User: What is the target, and where does the binder sit on it?

Reply: It is an OmpR/PhoB-type domain-containing protein from Chloroflexota. The modelled site combines helical surface, rich in leucine and methionine, with polar, positively charged loops.

User: The binder is a nanobody, numbered sequentially along its chain.

Target: MNINELDLLQSLMQQLGAVIAYSRLKQKAWGDTVVTDAAVHMAIRRLHKKLNCSNRKVRLIRDHRGIGYSLSIP

Starting nanobody: QVQLQESGGGLVQAGGSLRLSCAASGSIDSDGIVTWYRQAPGKQREWVATMFSIDFLVYASSVEGRFTLSRDNAKNTVYLQMNSLKPEDTAVYYCNLNQDEGEYWGQGTQVTVSS

Backbone model:
Amino acid sequence: MNINELDLLQSLMQQLGAVIAYSRLKQKAWGDTVVTDAAVHMAIRRLHKKLNCSNRKVRLIRDHRGIGYSLSIP
Amino acid sequence: QVQLQESGGGLVQAGGSLRLSCAASGSIDSDGIVTWYRQAPGKQREWVATMFSIDFLVYASSVEGRFTLSRDNAKNTVYLQMNSLKPEDTAVYYCNLNQDEGEYWGQGTQVTVSS
């Protein structure tokens, strides 16, 4: 898992169930580096795939289109 | 069906170490999710660390580098090794297991770190 994916996961885990805005996720994982929403979506997709490989019964990350992502443990 | 029992809490001076245990009465599945939470008086419960699998461990930033998860499948037990303890780590620590059969909580173990 790369550092951006780890930072995203930590952010989502720290507020389980809450929707974390795209802008906040960008700031947490990329800091001052300007990235697009597409970069966030790609990083989340990779993170979700790694979660499924490690624990396939956990379908954790939901996209709240136009807003952000949430993580919940079922 | 599964019962969890935390142990290993106590009073320790700042800079010290404790190892918490979360013993399950039955098997912990290889994809069972084990999470430690903590709650200080008057505060909301805080996520500490999660084992998604033996190879996939995640820690809250406040404990990263100081706390380590491990698992002994023969004993159906997950451990939280807590090093370099600080007064702000003072809390009741709870173990949670989420697997196919359901979600289970222990009763909690008190950790008190004096300055």

How does it engage the site?

Reply: All structures and binding outcomes here come from calculation, with no experiment behind them. The nanobody's CDR2 and nearby framework cover the target's helices, while CDR1 and CDR3 reach its loops. Each trial mutates the nanobody and is compared with the running best, initially this starting design.

User: Take Ile33Tyr + Phe52Ile. Ile33 lies against the target's Asn55, Val58 and Ile73, and Phe52 against its Met13, Leu51 and Leu60. What happens?

Reply: Predicted affinity is far lower, and no reliable pose emerges. Isoleucine may fill the hydrophobic patch less well than a ring, or tyrosine may crowd position 33.

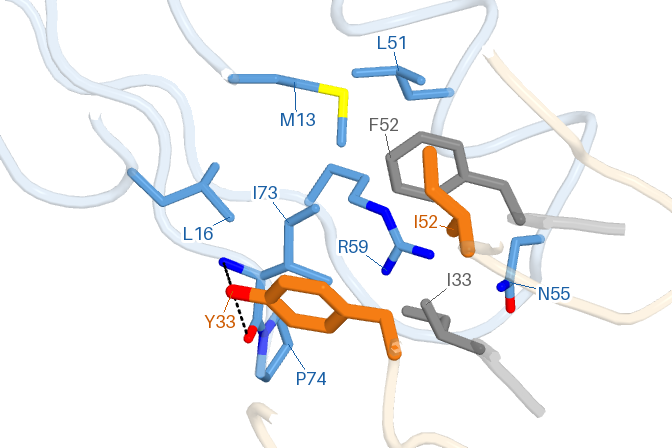
Ile33Tyr + Phe52Ile near target Met13, Leu51 and Ile73, with old side chains gray, new ones orange and target residues blue. These views use one predicted model apiece and draw its polar contacts as dashes; some don't hold up in repeat predictions, and the text doesn't count them.

User: What about Ser53Gly + Asn98Glu? Ser53 grazes the target's Ser54, while Asn98 touches its Ile73 and hydrogen-bonds to the Pro74 backbone.

Reply: The calculation strongly disfavors the pair and leaves the pose uncertain. Glutamate lacks asparagine's amide hydrogen-bond donor, and glycine could loosen CDR2, so either may contribute.

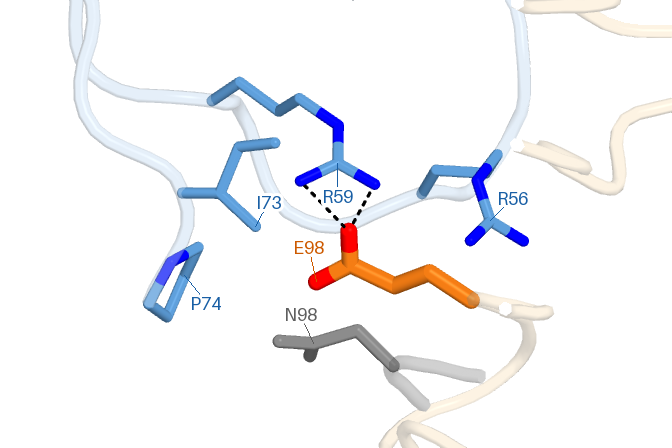
Asn98Glu with target Arg56, Ile73 and Pro74.

User: And Asp31Asn + Tyr59Arg? Asp31 forms a salt bridge with the target's Lys57 and a backbone hydrogen bond to its Asn55. Tyr59's backbone bonds to target Gln10.

Reply: Predicted affinity is about the same, so the start remains the running best. Asn31 rests against the target's Arg56, and Arg59 keeps the backbone bond. The lost salt bridge appears dispensable, perhaps because it is exposed to water.

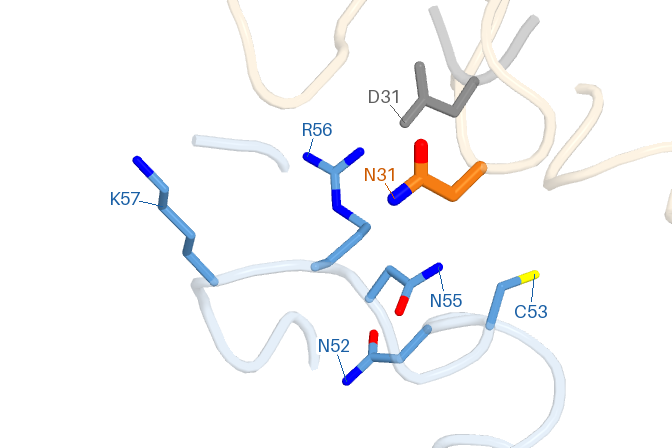
Asp31Asn with target Asn55, Arg56 and Lys57.

User: How does Phe52Tyr + Asp100Trp fare? Phe52 occupies the hydrophobic patch, and Asp100 in CDR3 pairs with the target's Lys57.

Reply: Predicted affinity decreases sharply, with no dependable placement. Burying a hydroxyl among nonpolar side chains could be costly, though the bulky tryptophan may also matter.

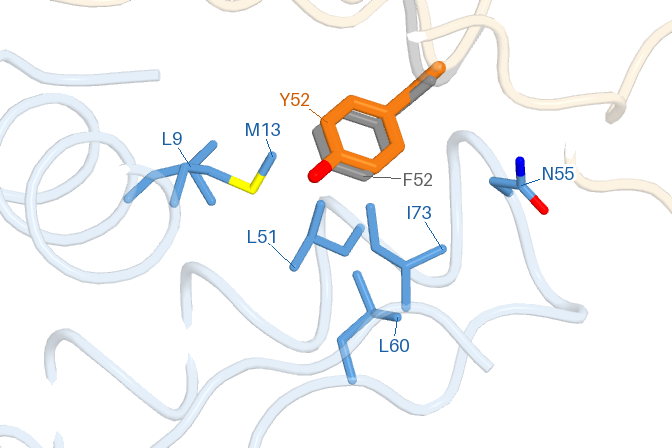
Phe52Tyr, laid onto the earlier design's pose, with target Met13, Leu51 and Leu60.

User: Suppose the mutations are Phe52Leu + Asn98Gly, replacing the ring against target Met13 and the amide bonded to target Pro74.

Reply: That variant is heavily disfavored by the calculation, and its pose is unresolved. Leucine offers less packing surface and glycine has no side chain, so two separate anchors may weaken together.

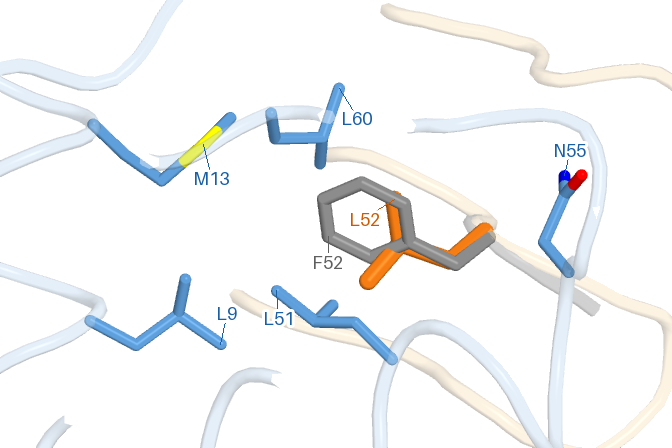
Phe52Leu, laid onto the earlier design's pose, with target Leu9, Met13 and Leu51.

User: What does Ser53Asn + Phe56His do? Ser53 makes little contact, while Phe56 lies against the target's Met1, Leu9, Leu51 and Ser54.

Reply: It gives much lower predicted affinity and no trustworthy pose. Histidine is probably too polar for these largely greasy neighbors, although Asn53's effect cannot be separated.

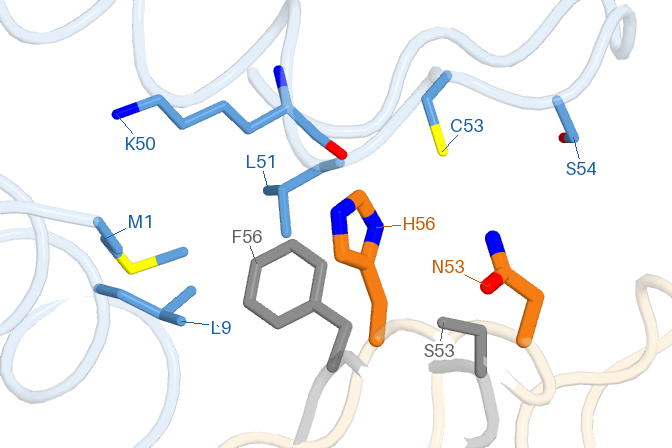
Ser53Asn + Phe56His with target Met1, Leu9, Leu51 and Ser54.

User: Consider Tyr59His + Asp100Tyr, at the residues that bond to the target's Gln10 and Lys57, respectively.

Reply: Predicted affinity is essentially unchanged. His59 preserves the backbone bond, Tyr100 finds no lasting contact, and the nanobody's Asp31 loses its bond to target Asn55. Those polar links seem to add little in this pose.

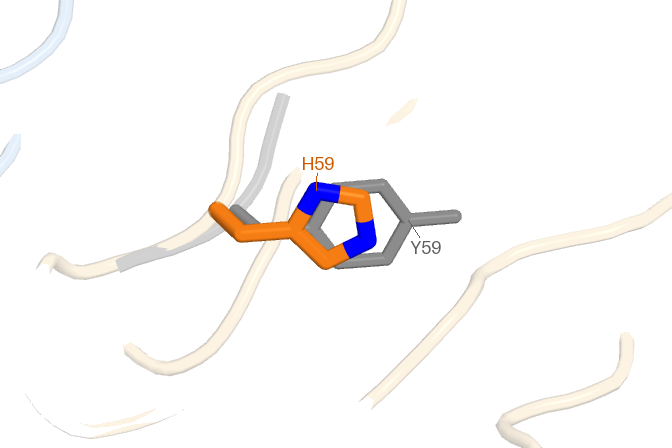
Tyr59His, with no target residue close enough to be drawn.

User: What about Asp100Pro alone, replacing the acid that pairs with target Lys57?

Reply: The calculation rates it level with the start, which is still the running best. Pro100 only brushes the target's Arg56. This single mutation is more direct evidence that the salt bridge contributes little.

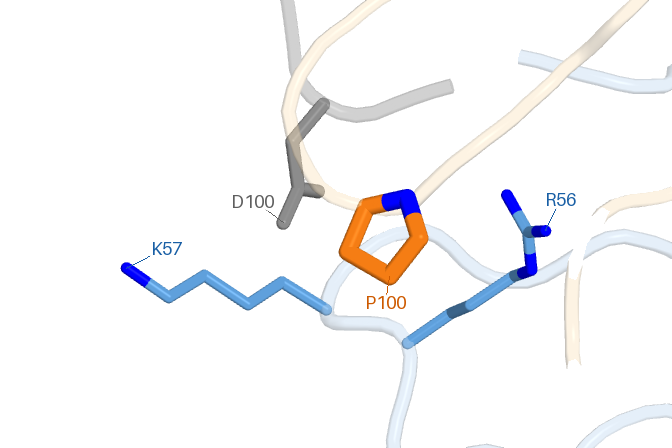
Asp100Pro with target Arg56 and Lys57.

User: And Ser53Lys + Phe56Trp? Ser53 skims the target's Ser54, and Phe56 covers its Met1, Leu9 and Leu51.

Reply: Predicted affinity is lower, and the model cannot place the nanobody with confidence. Tryptophan may be too large here, or lysine may be unwelcome near the target's Lys50.

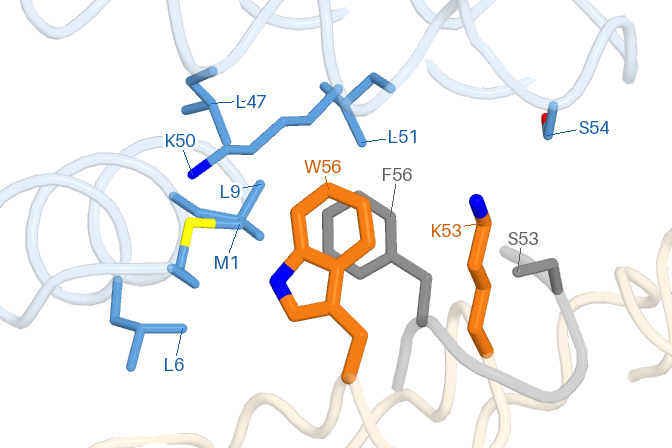
Ser53Lys + Phe56Trp with target Met1, Leu9, Lys50 and Leu51.

User: How about Thr50Ser + Phe56Ile? Thr50 presses on the target's Met13, and Phe56 sits by its Met1, Leu9, Leu51 and Ser54.

Reply: Predicted affinity increases greatly, making this the running best. Ile56 nestles against the target's Met1, Lys50 and Leu51, while Ser50 hardly reaches Met13. Elsewhere, the nanobody's Val58 gains contact with target Gln10, and Asn98 adds a backbone bond to target Arg56, though CDR1 loses its hold on Asn55. Smaller side chains may let the nanobody settle more closely, but neither mutation can be credited alone.

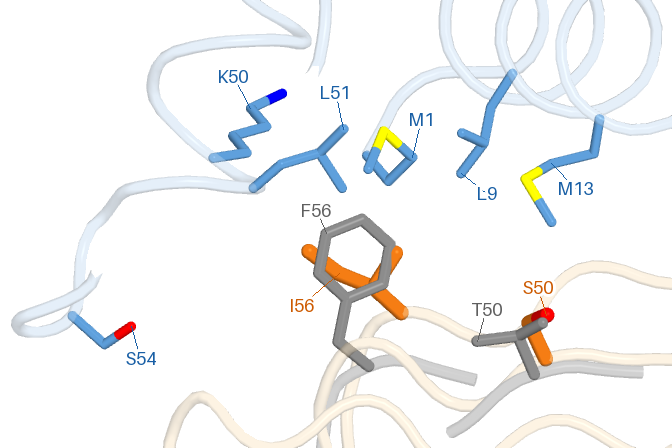
Thr50Ser + Phe56Ile with target Met1, Met13, Lys50 and Leu51.

User: On that background, Asp100 touches the target's Arg56 and forms a salt bridge with it. What does Asp100Asn do?

Reply: Predicted affinity is higher, and Asn100 joins Ser50 and Ile56 in the running best. The new residue hydrogen-bonds to the backbone of target Asn55. Its amide can donate a hydrogen bond where aspartate cannot, which plausibly outweighs the lost charge pair.

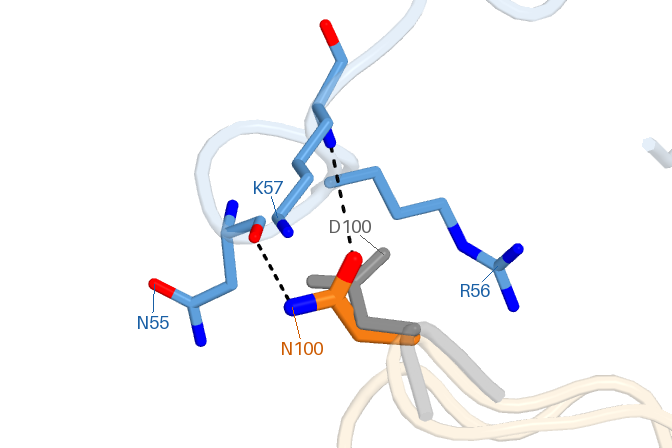
Asp100Asn with target Asn55, Arg56 and Lys57.

User: What of Tyr59Trp, where Tyr59 meets the target's Gln10 through its backbone?

Reply: Predicted affinity decreases. Trp59 retains that same bond, so the contacts do not explain the loss.

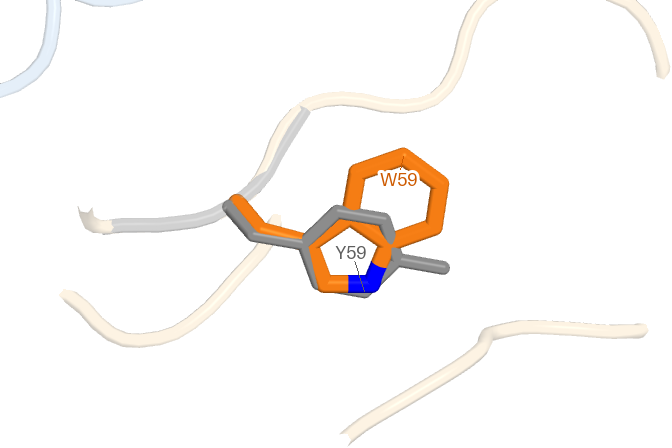
Tyr59Trp, with no target residue close enough to be drawn.

User: Ser50 has only a glancing contact with target Met13. How does Ser50Tyr come out?

Reply: It is strongly disfavored by the calculation, with no convincing pose. Threonine and serine both fit here, so there is probably too little room for a large ring between the nanobody and Met13.

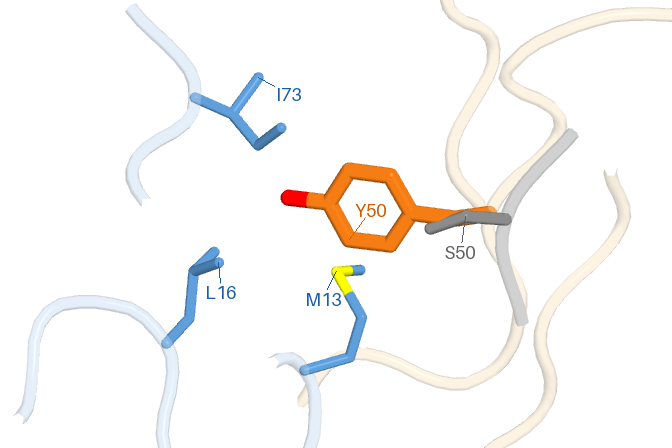
Ser50Tyr with target Met13, Leu16 and Ile73.

User: And Ser50Ala + Tyr59Val, changing the residue that grazes target Met13 and the one bonded to target Gln10?

Reply: The pair has lower predicted affinity. Ala50 still just reaches Met13, but Val59 has no persistent contact, and the nanobody's Glu64 also loses its hydrogen bond to Gln10. Trp47 and Val58 on the nanobody make new contacts with Met13, which seem not to compensate for releasing Gln10.

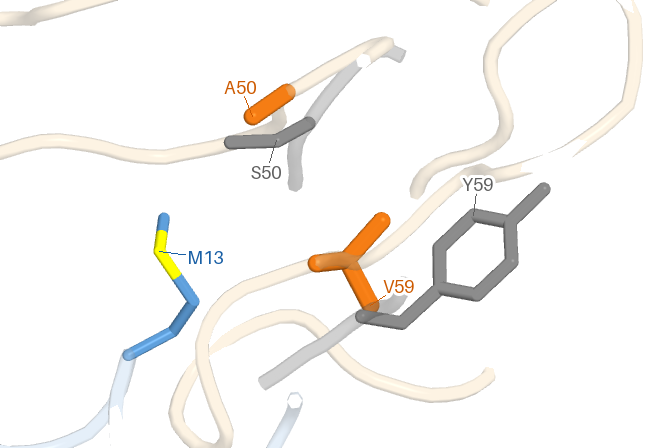
Ser50Ala + Tyr59Val with target Met13.

User: What happens with Val58Trp + Gln99Phe? The nanobody's Val58 rests on the target's Leu6, Leu9 and Gln10, while Gln99 lightly touches its Arg56.

Reply: Predicted affinity decreases steeply, and the binding arrangement becomes uncertain. Valine already fits closely against the helix, so tryptophan may push the surfaces apart. Phe99 could share responsibility.

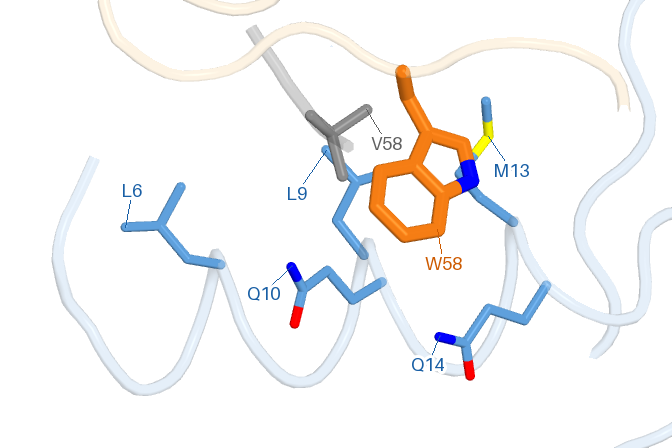
Val58Trp with target Leu6, Leu9 and Gln10.

User: Leu57 in CDR2 scarcely meets the target's Leu6. What about Leu57Phe?

Reply: There is no appreciable change in predicted affinity, so leucine stays. Phe57 makes the same faint contact, suggesting that this side chain points mostly away from the interface.

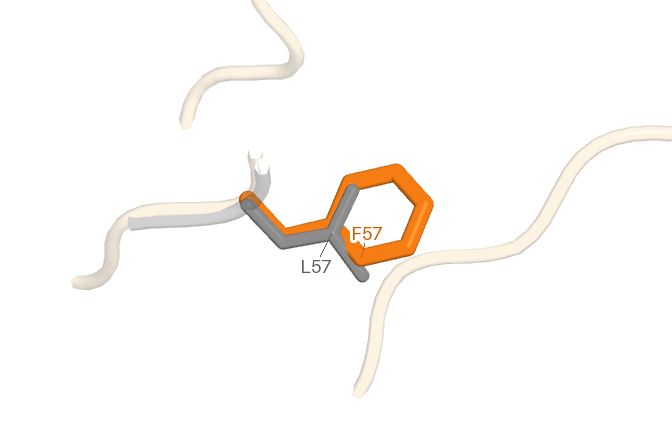
Leu57Phe, with no target residue close enough to be drawn.

User: What does Phe52Trp + Ser53Ala do? Phe52 now lies on the target's Leu9, Met13 and Leu51, and Ser53 has no stable contact.

Reply: Predicted affinity increases, and this becomes the running best. Trp52 keeps those neighbors and extends to the target's Leu60, Leu71 and Ile73. Ala53 settles on Leu51, and the nanobody's Ser30 gains hydrogen bonding to target Asn52. The broad, mostly nonpolar indole probably fills the patch more completely, which fits the poorer predictions for variants carrying isoleucine, leucine or tyrosine there. Alanine may supply part of the gain.

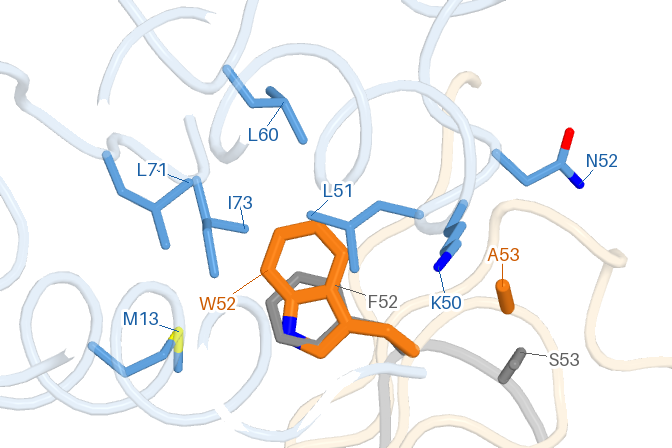
Phe52Trp + Ser53Ala with target Met13, Leu51, Leu60, Leu71 and Ile73.

User: Which design is best overall?

Reply: The one carrying Thr50Ser + Phe52Trp + Ser53Ala + Phe56Ile + Asp100Asn. Its predicted affinity is far higher than the start's, and its interface is modelled with confidence.

Final sequence: QVQLQESGGGLVQAGGSLRLSCAASGSIDSDGIVTWYRQAPGKQREWVASMWAIDILVYASSVEGRFTLSRDNAKNTVYLQMNSLKPEDTAVYYCNLNQNEGEYWGQGTQVTVSS

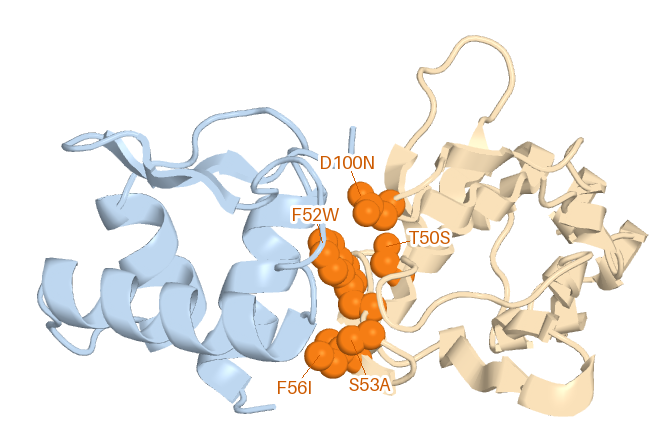
The whole final complex, with the target pale blue, the binder pale orange and side chains that differ from the start as orange spheres.

User: What does this target want from a binder?

Reply: The predictions favor a hydrophobic CDR2 with carefully matched sizes. That means a large aromatic at 52 for the patch around target Met13, Leu51 and Leu60, a compact aliphatic at 56, and small residues at 50 and 53. Most of these preferences come from paired mutations, so individual contributions remain uncertain.

Around that core, the favored design keeps the nanobody's Trp47 and Val58 on the helix, Ile33 against target Ile73, and Tyr59 and Glu64 bonded to target Gln10. In CDR3, the predictions favor neutral amides at 98 and 100 that hydrogen-bond to the target's loop backbone. The starting salt bridges seem to matter less, although the nanobody's Asp31 ends up paired with target Arg56.

The calculation disfavors tyrosine at 50 and tryptophan at 59, each tested alone. Paired mutations also suggest avoiding aliphatics or tyrosine at 52, histidine or tryptophan at 56, extra bulk at 58, and loss of the amide at 98.